Target, a bacterial type II toxin-antitoxin system toxin of the RelE/ParE family: MRVVRYHPEAREEFLRQVAWYAGFSTRLAERYDRAVRKAEVQAAEAPEQWPPYSFRTRRIIDRTFKFSLVYFHNENEIYVVALAPMQRKPAYWKARLSDG

Starting binder, a nanobody (VHH): QVQLQESGGGLVQAGGSLRLSCAASGTTISINNAGWYRQAPGKERELVASIFDNGDTLYADSVKGRFTISRDNAKNTVYLQMNSLKPEDTAVYYCAVLKLTRSRNGLYDFYWGQGTQVTVSS

Computed backbone of the complex, before any changes:
């Protein structure tokens, strides 16, 4: 199973959402974290099973917490470029691809 | 062991100011991702302010413009400056720190302080 890595700005998106949900309850923040991890595992187990997206990425949608896990992969890893809120402009994360 | 100690709470008149401090002690805690939360009697806990690794901040709408979160990494301390206090700001205020315990998988732990009472009289 491939290793999952996050772009720094995608990690910031995760942390912001955890802080937000923890304001309502610790349990809700834990549910959000589990939903993100489920998407990570889905990408790592079968990276080509999920719909292609912009700029050679793929995405996994979580409709409960309304985010997309946007990633690309190689043989060794899954690289998460965004935990994209459904309301954000498509490809707002494009610049992150040039970071590596 | 990780400990968070809040201080600076108390009784203040409406329109007044308080500065809360949260000192982190122990061998491993980083205040890079920290926040203040509050809980008034009979209400759910709510986020007041967060400060993140990159220095960005997040505020509840109810405190925006009146409260300021900051940190001093040298002192391992997070602050909440509360100005123009209102009776509805009355609550127990909790410091929290989010620590990532594994890279790459996004694992985290919340560490919570004991809370400090803020009471704003009219």
């Amino acid at each position: 199973m491939r290793v999952v890595r996050y772009h720094p700005e995608a990690r910031e998106e995760f942390l912001r959402q955890v802080a937000w949900y923890a304001g309502f309850s610790t349990r809700l923040a834990e549910r959000y974290d589990r939903a993100v991890r489920k998407a990570e595992v889905q990408a790592a187990e079968a990276p080509e099973q999920w719909p292609p997206y912009s700029f050679r990425t793929r995405r996994i949608i979580d409709r409960t917490f309304k985010f997309s896990l946007v990633y690309f992969h190689n043989e060794n890893e899954i690289y998460v470029v965004a935990l994209a809120p459904m309301q954000r402009k498509p490809a707002y994360w494009k610049a992150r691809l040039s970071d590596g | 062991q990780v400990q968070l100690q809040e201080s600076g709470g108390g009784l203040v008149q409406a329109g007044g100011s308080l500065r809360l401090s949260c000192a982190a002690s122990g061998t491993t805690i980083s205040i890079n991702n920290a926040g203040w939360y509050r809980q008034a009697p009979g209400k759910e806990r709510e986020l007041v302010a967060s400060i993140f690794d990159n220095g960005d901040t997040l505020y509840a709408d109810s405190v925006k413009g009146r409260f300021t979160i900051s940190r001093d990494n040298a002192k391992n301390t997070v602050y909440l400056q509360m100005n123009s206090l209102k009776p509805e700001d009355t609550a127990v205020y909790y410091c929290a720190v989010l620590k990532l315990t594994r890279s790459r998988n996004g694992l985290y732990d919340f560490y919570w302080g004991q809370g400090t009472q803020v009471t704003v009289s009219s």

The site lies along the target's helices, from Arg11 to Glu40, with a short strand beside them. The binder starts with CDR2 near the target's Glu12 and Arg16, framework near its Ala19 and Trp20, and CDR3 across its Phe14, Leu15 and Val18. Numbering is sequential along each chain, without an antibody scheme.

All structures and binding outcomes here are computed, and none is measured. Each step mutates the parent sequence, meaning the best binder so far, and is judged against it.

Q: Is predicted binding up, down or flat after Leu100Glu/Asn105Arg?

A: Down, and the variant has no reliable pose. The parent's CDR3 Leu100 rests against the target's Arg11 and Leu15, while Asn105 grazes its Arg37. A charge beside that leucine, or one arginine near another, could be costly. The parent stays.

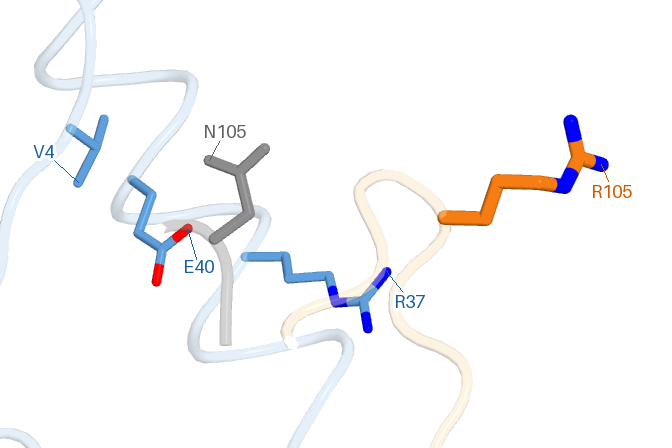
Asn105Arg overlaid on the parent's pose near target Val4, Arg37 and Glu40, with the old side chain gray, the new orange and the target blue. The close-ups each come from a single predicted structure, whose polar contacts are dashed; the text goes by what most predictions agree on, which may be fewer bonds.

Q: Is modelled binding tighter or looser after Leu58Asp/Leu98Met/Leu100Gln?

A: Looser, again without a dependable pose. CDR2's Leu58 only brushes the target's Arg16, but CDR3's Leu98 and Leu100 cover its Leu15, Val18 and Arg11. Both steps so far make position 100 polar, which suggests that it needs a hydrophobic residue.

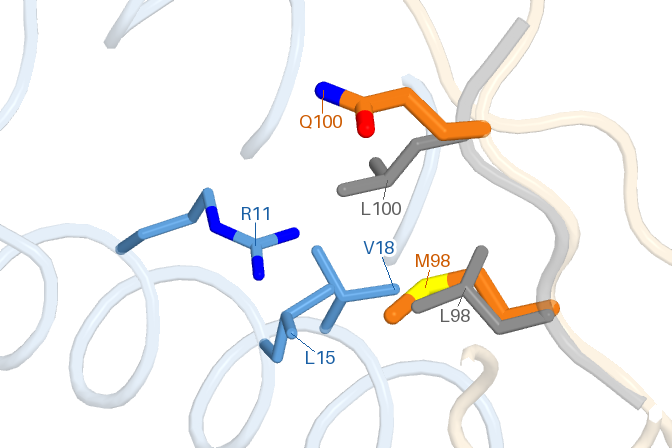
Leu98Met and Leu100Gln overlaid on the parent's pose, with target Arg11, Leu15 and Val18.

Q: Relative to the parent sequence, would Asp53Tyr/Asn105Gln be expected to raise or lower binding?

A: Lower it, most likely. Asp53 in CDR2 forms a salt bridge with the target's Arg11, which tyrosine cannot do, and glutamine lengthens position 105 near its Arg37. With no trustworthy pose, the cause stays uncertain.

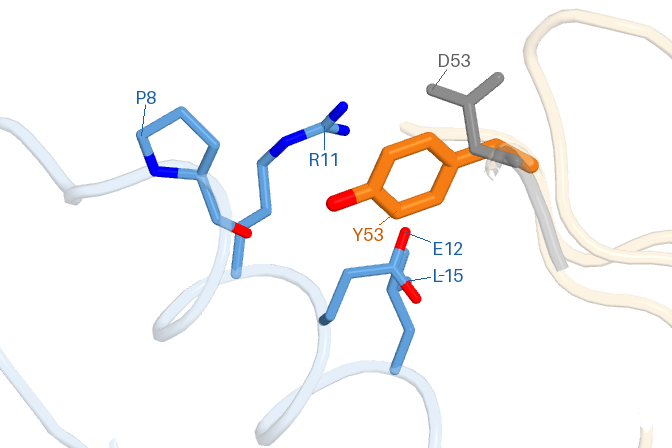
Asp53Tyr overlaid on the parent's pose, with target Arg11, Glu12 and Leu15.

Q: Does Asn54Ser/Asn105Ala/Tyr108Phe send predicted binding up, down or nowhere?

A: Up, and this becomes the parent. Ser54 hydrogen-bonds to the target's Glu12, which asparagine merely leaned on, and Ala105 settles against the target's Tyr6. Phe108 gives up tyrosine's hydrogen bonds to the backbone of target Ala29 and Glu30 but packs against both. Binder Asp53 also escapes its repulsion with Glu12. No mutation can take sole credit.

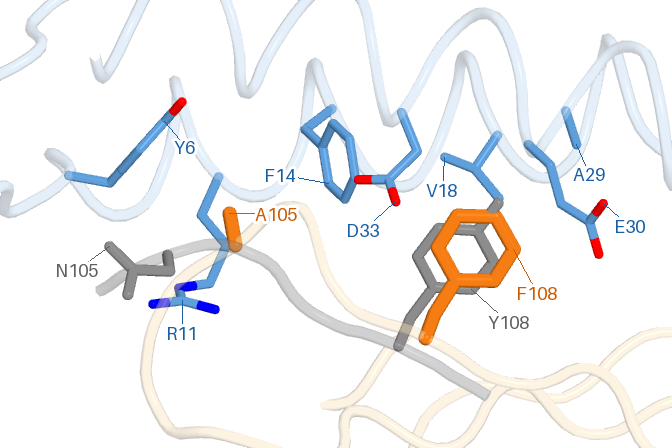
Tyr108Phe and Asn105Ala, with target Tyr6, Val18, Ala29, Glu30 and Asp33.

Q: Tighter or looser computed binding after Gly106Thr/Leu107Gly?

A: Much tighter, and both carry forward. The old CDR3 residues hardly reach the target. Thr106 now packs against its Tyr6 and Phe14 and hydrogen-bonds to its Glu40, a fitting job for a side chain with both a methyl and a hydroxyl. Gly107 makes little contact but may let the loop bend into place.

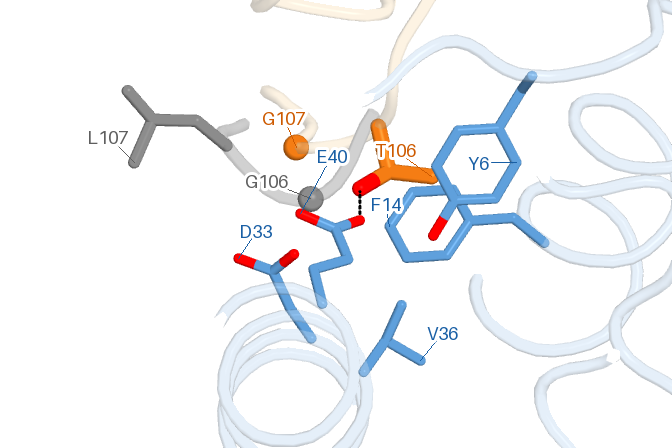
Gly106Thr and Leu107Gly, with target Tyr6, Phe14, Asp33 and Glu40.

Q: Would Ser103Glu/Phe110Leu be expected to raise or lower binding?

A: Raise it, most likely, so the parent takes both. Glu103 has no lasting contact, where serine skimmed the target's Arg11. Leu110 only grazes the target's Ala22 and Thr26, where phenylalanine packed on Val18 and Ala22. Binder Leu98 does gain the target's Ala19, but the contacts hardly explain the improvement.

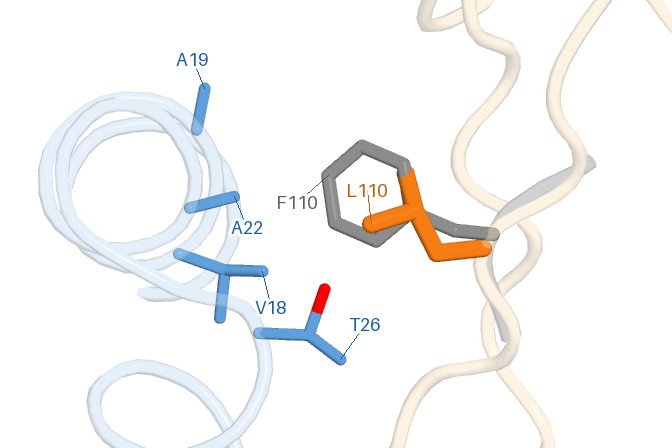
Phe110Leu, with target Val18, Ala19, Ala22 and Thr26.

Q: Up, down or flat for predicted binding after Asp53His/Ala105Tyr/Phe108Met?

A: Sharply down. His53 is as marginal as the aspartate has become, and Met108 touches the same target residues as phenylalanine. Tyr105 stays on the target's Tyr6 but loses alanine's backbone hydrogen bond to its Arg11. The salt bridge from binder Arg102 to target Glu40 also goes, so the added bulk may displace CDR3.

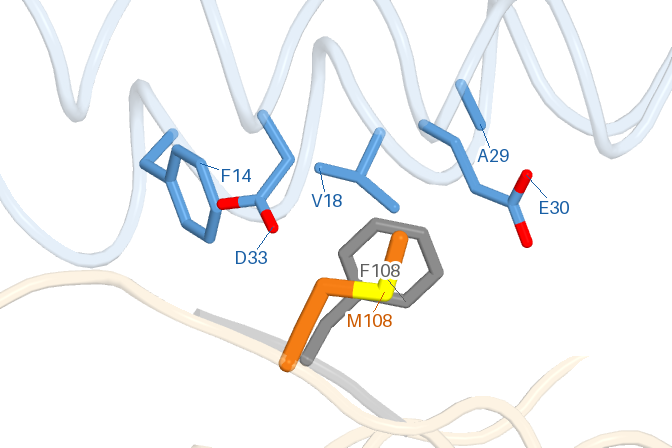
Phe108Met, with target Phe14, Val18, Ala29, Glu30 and Asp33.

Q: Is modelled binding tighter or looser after Ser50Phe/Arg102Pro?

A: Neither, really, and the parent stays. Phe50 in CDR2 rests on the target's Ala19, which serine scarcely reached. Pro102 drops both arginine's salt bridge with the target's Glu40 and its repulsion with Arg37. Gains and losses may cancel.

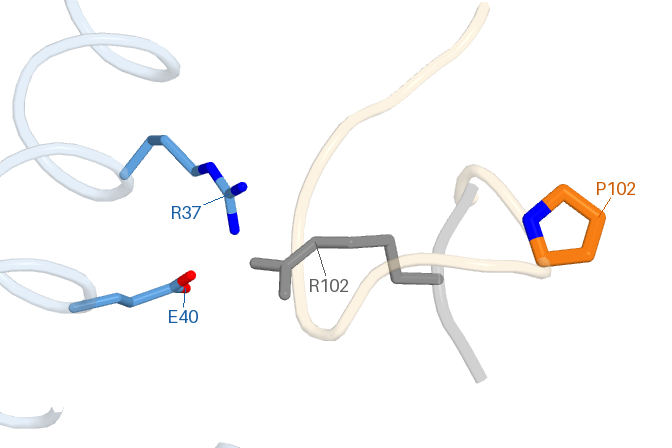
Arg102Pro, with target Arg37 and Glu40.

Q: Would Ser54Lys/Thr106Val/Gly107Tyr be expected to raise or lower binding?

A: Most likely lower it, by a lot. Lys54 trades hydrogen bonds to the target's Glu12 for a salt bridge. Val106 keeps threonine's packing but has no hydroxyl for the target's Glu40, and Tyr107 adds bulk with little contact. Binder Leu98 also leaves the target's Leu15 and Ala19. A new salt bridge does not guarantee a better design.

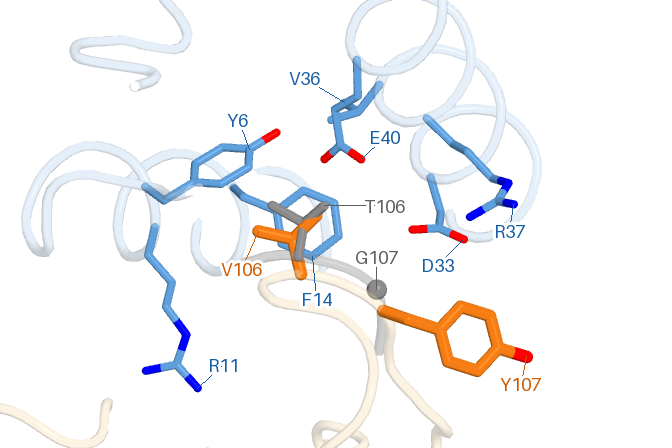
Thr106Val and Gly107Tyr, with target Tyr6, Phe14, Asp33 and Glu40.

Q: Is predicted binding up, down or flat after Leu58Tyr/Phe108Asn?

A: Far down, with no convincing pose. The parent's Leu58 lies on the target's Arg16, and Phe108 spans its Phe14, Val18, Ala29, Glu30 and Asp33. Small, polar asparagine probably cannot cover that surface, though tyrosine may share the blame.

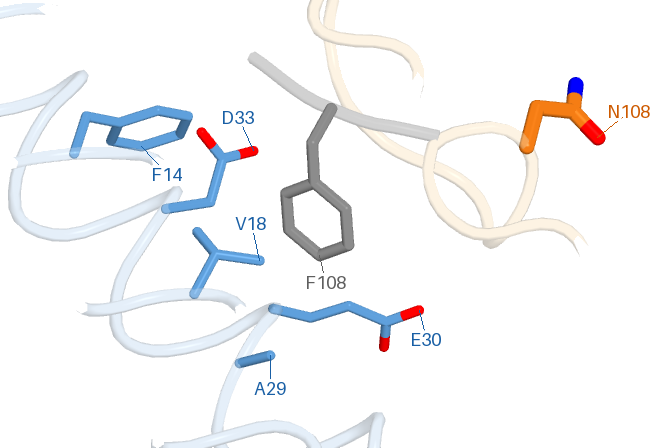
Phe108Asn overlaid on the parent's pose, with target Phe14, Val18, Ala29, Glu30 and Asp33.

Q: Tighter or looser computed binding after Asn33Leu/Leu98Ile/Arg104Ser?

A: Tighter, making this the new parent. Leu33 in CDR1 extends asparagine's contact with the target's Leu15 to Ala19, and Ile98 keeps leucine's partners. Ser104 still touches the target's Arg5 without a competing positive charge, though a backbone hydrogen bond with its Tyr6 is lost. Better hydrophobic cover and less repulsion plausibly outweigh that and some lost framework contacts.

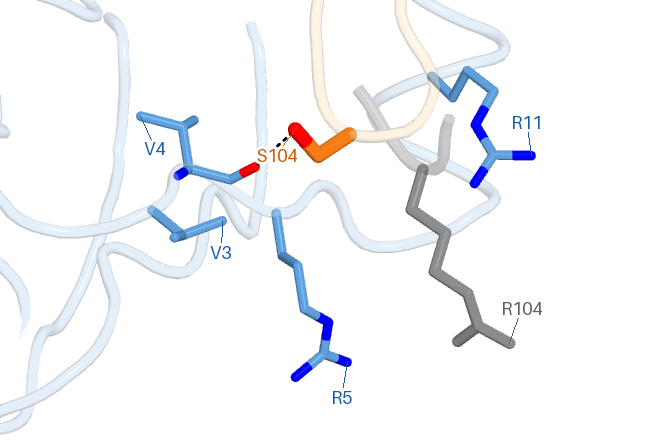
Arg104Ser, with target Val4, Arg5 and Arg11.

Q: Would Leu33Arg/Thr106Arg/Leu110Val be expected to raise or lower binding?

A: Lower it greatly, most likely, and no pose is credible. One arginine replaces the leucine on the target's Leu15 and Ala19, and another replaces the threonine nestled among its Phe14, Val36 and Glu40. Both spots seem ill suited to long, charged side chains. Valine also shortens the residue resting on target Thr26.

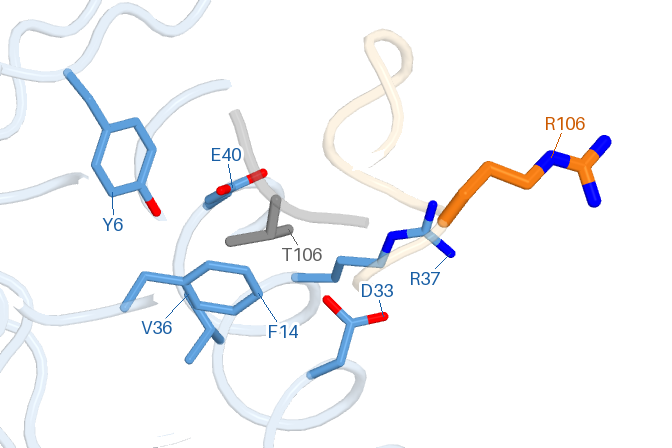
Thr106Arg overlaid on the parent's pose, with target Phe14, Val36, Arg37 and Glu40.

Q: Up, down or flat for predicted binding after Leu33Phe/Phe52Tyr/Ile98Val?

A: Flat, so the parent stays. Tyr52 keeps phenylalanine's contacts with the target's Glu12, Leu15 and Arg16. Phe33 retains the target's Ala19 but loses Leu15, and the shorter Val98 only skims its Leu15 and Val18. This patch seems to tolerate some reshaping while its cover stays largely hydrophobic.

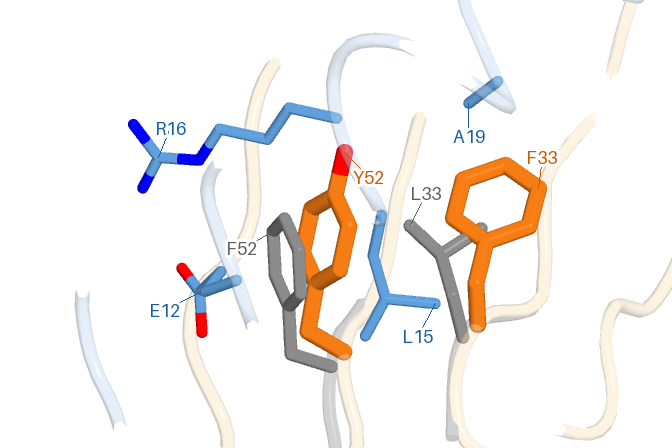
Phe52Tyr and Leu33Phe, with target Glu12, Leu15, Arg16 and Ala19.

Q: Is modelled binding tighter or looser after Asn32Asp/Asp56Asn?

A: Neither, really. Asp32 in CDR1 touches the target's Leu15 as asparagine does. Asn56 in CDR2 turns a repulsion with the target's Glu12 into a hydrogen bond, a benefit perhaps offset by the new charge beside Leu15. Neither is kept.

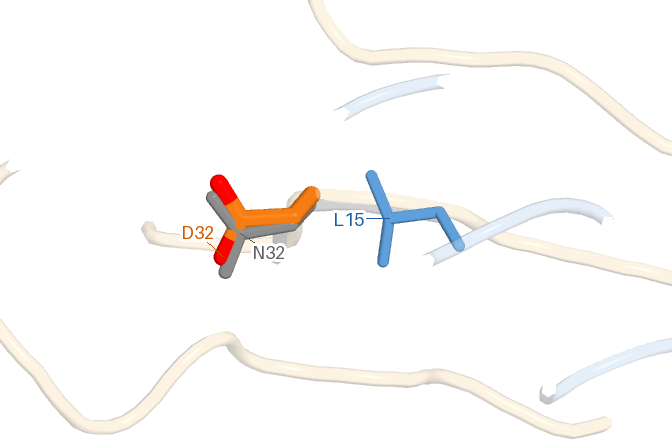
Asn32Asp, with target Leu15.

Q: Would Leu58Phe/Leu100Ile be expected to raise or lower binding?

A: Lower it, most likely. Phe58 lies on the target's Arg16 just as leucine does. Ile100 keeps the target's Arg11 and Leu15 but misses its Phe14, hinting that shape matters here as well as hydrophobicity.

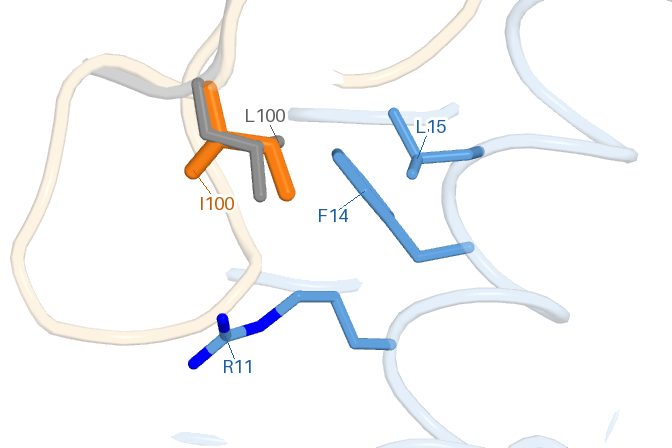
Leu100Ile, with target Arg11, Phe14 and Leu15.

Q: Is predicted binding up, down or flat after Ile98Trp/Thr106Leu/Phe108Ser?

A: Steeply down, and the pose is unresolved. Tryptophan may crowd the target's Leu15, Val18 and Ala19, where Ile98 fits. Leu106 cannot hydrogen-bond to the target's Glu40, and Ser108 removes the ring lying between its Val18 and Asp33. Any of these could be responsible.

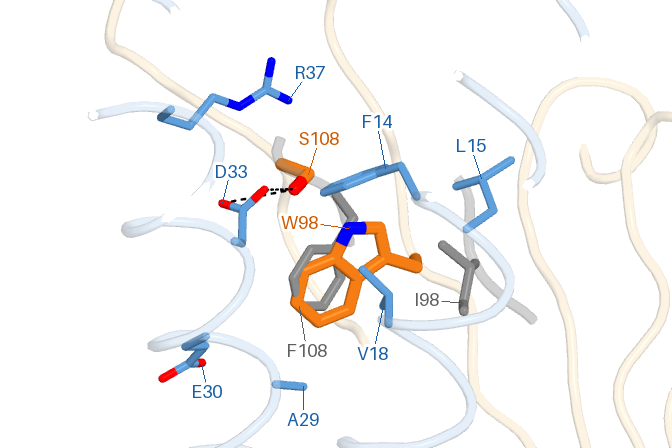
Ile98Trp and Phe108Ser overlaid on the parent's pose, with target Leu15, Val18, Ala29 and Asp33.

Q: Tighter or looser computed binding after Asn32Ser/Leu110Gln?

A: Much looser. Ser32 loses asparagine's hold on the target's Leu15, while Gln110 still touches its Thr26. Binder Ile98 also leaves Leu15, and framework contacts around the target's Ala22 rearrange. Uncovering Leu15 may contribute, but the contacts explain the size of the drop only in part.

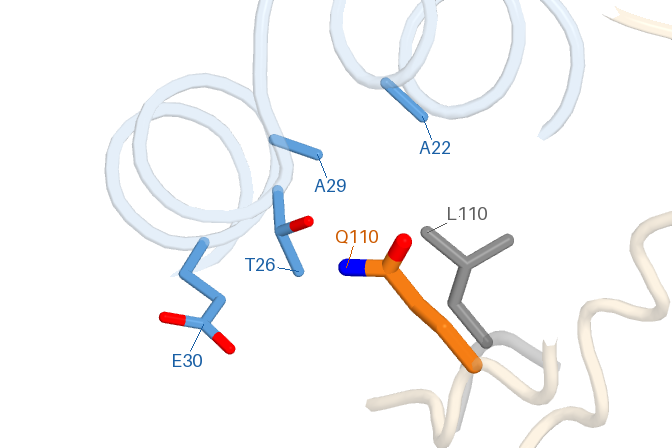
Leu110Gln, with target Ala22, Thr26, Ala29 and Glu30.

The best design comes from step 11 and carries the mutations of steps 4, 5, 6 and 11. It is predicted to bind far better than the start, with a confidently modelled interface.

Final binder: QVQLQESGGGLVQAGGSLRLSCAASGTTISINLAGWYRQAPGKERELVASIFDSGDTLYADSVKGRFTISRDNAKNTVYLQMNSLKPEDTAVYYCAVIKLTRESATGFDLYWGQGTQVTVSS

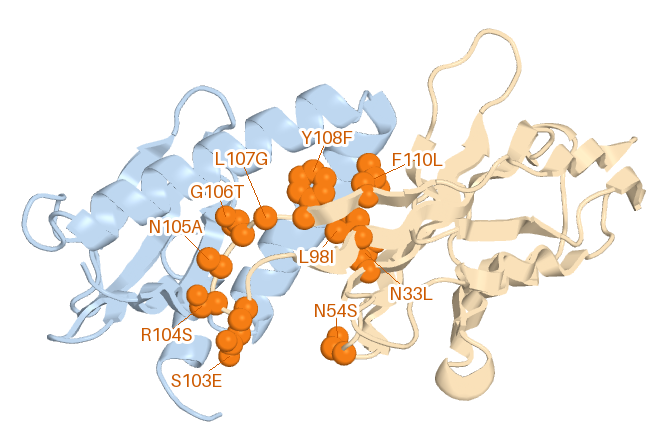
The final complex, target pale blue and binder pale orange, with side chains that differ from the start as orange spheres.

So what does this target want? The predictions favor hydrophobic cover over its Phe14, Leu15, Val18 and Ala19, supplied by binder Leu33, Ile98 and Leu100, with an aromatic ring at 52. They favor Phe108 against the target's Val18, Ala29, Glu30 and Asp33, and Leu110 beside its Thr26. At the polar edges they favor small hydroxyl residues: binder Ser54 for target Glu12, Ser104 beside target Arg5, and Thr106 for target Glu40, flanked by compact Ala105 and Gly107.

The predictions argue against polar or charged residues at binder 100, arginine at 33 or 106, bulk at 105 to 107, and giving up the ring at 108. Since these mutations always come in groups, each preference remains an inference.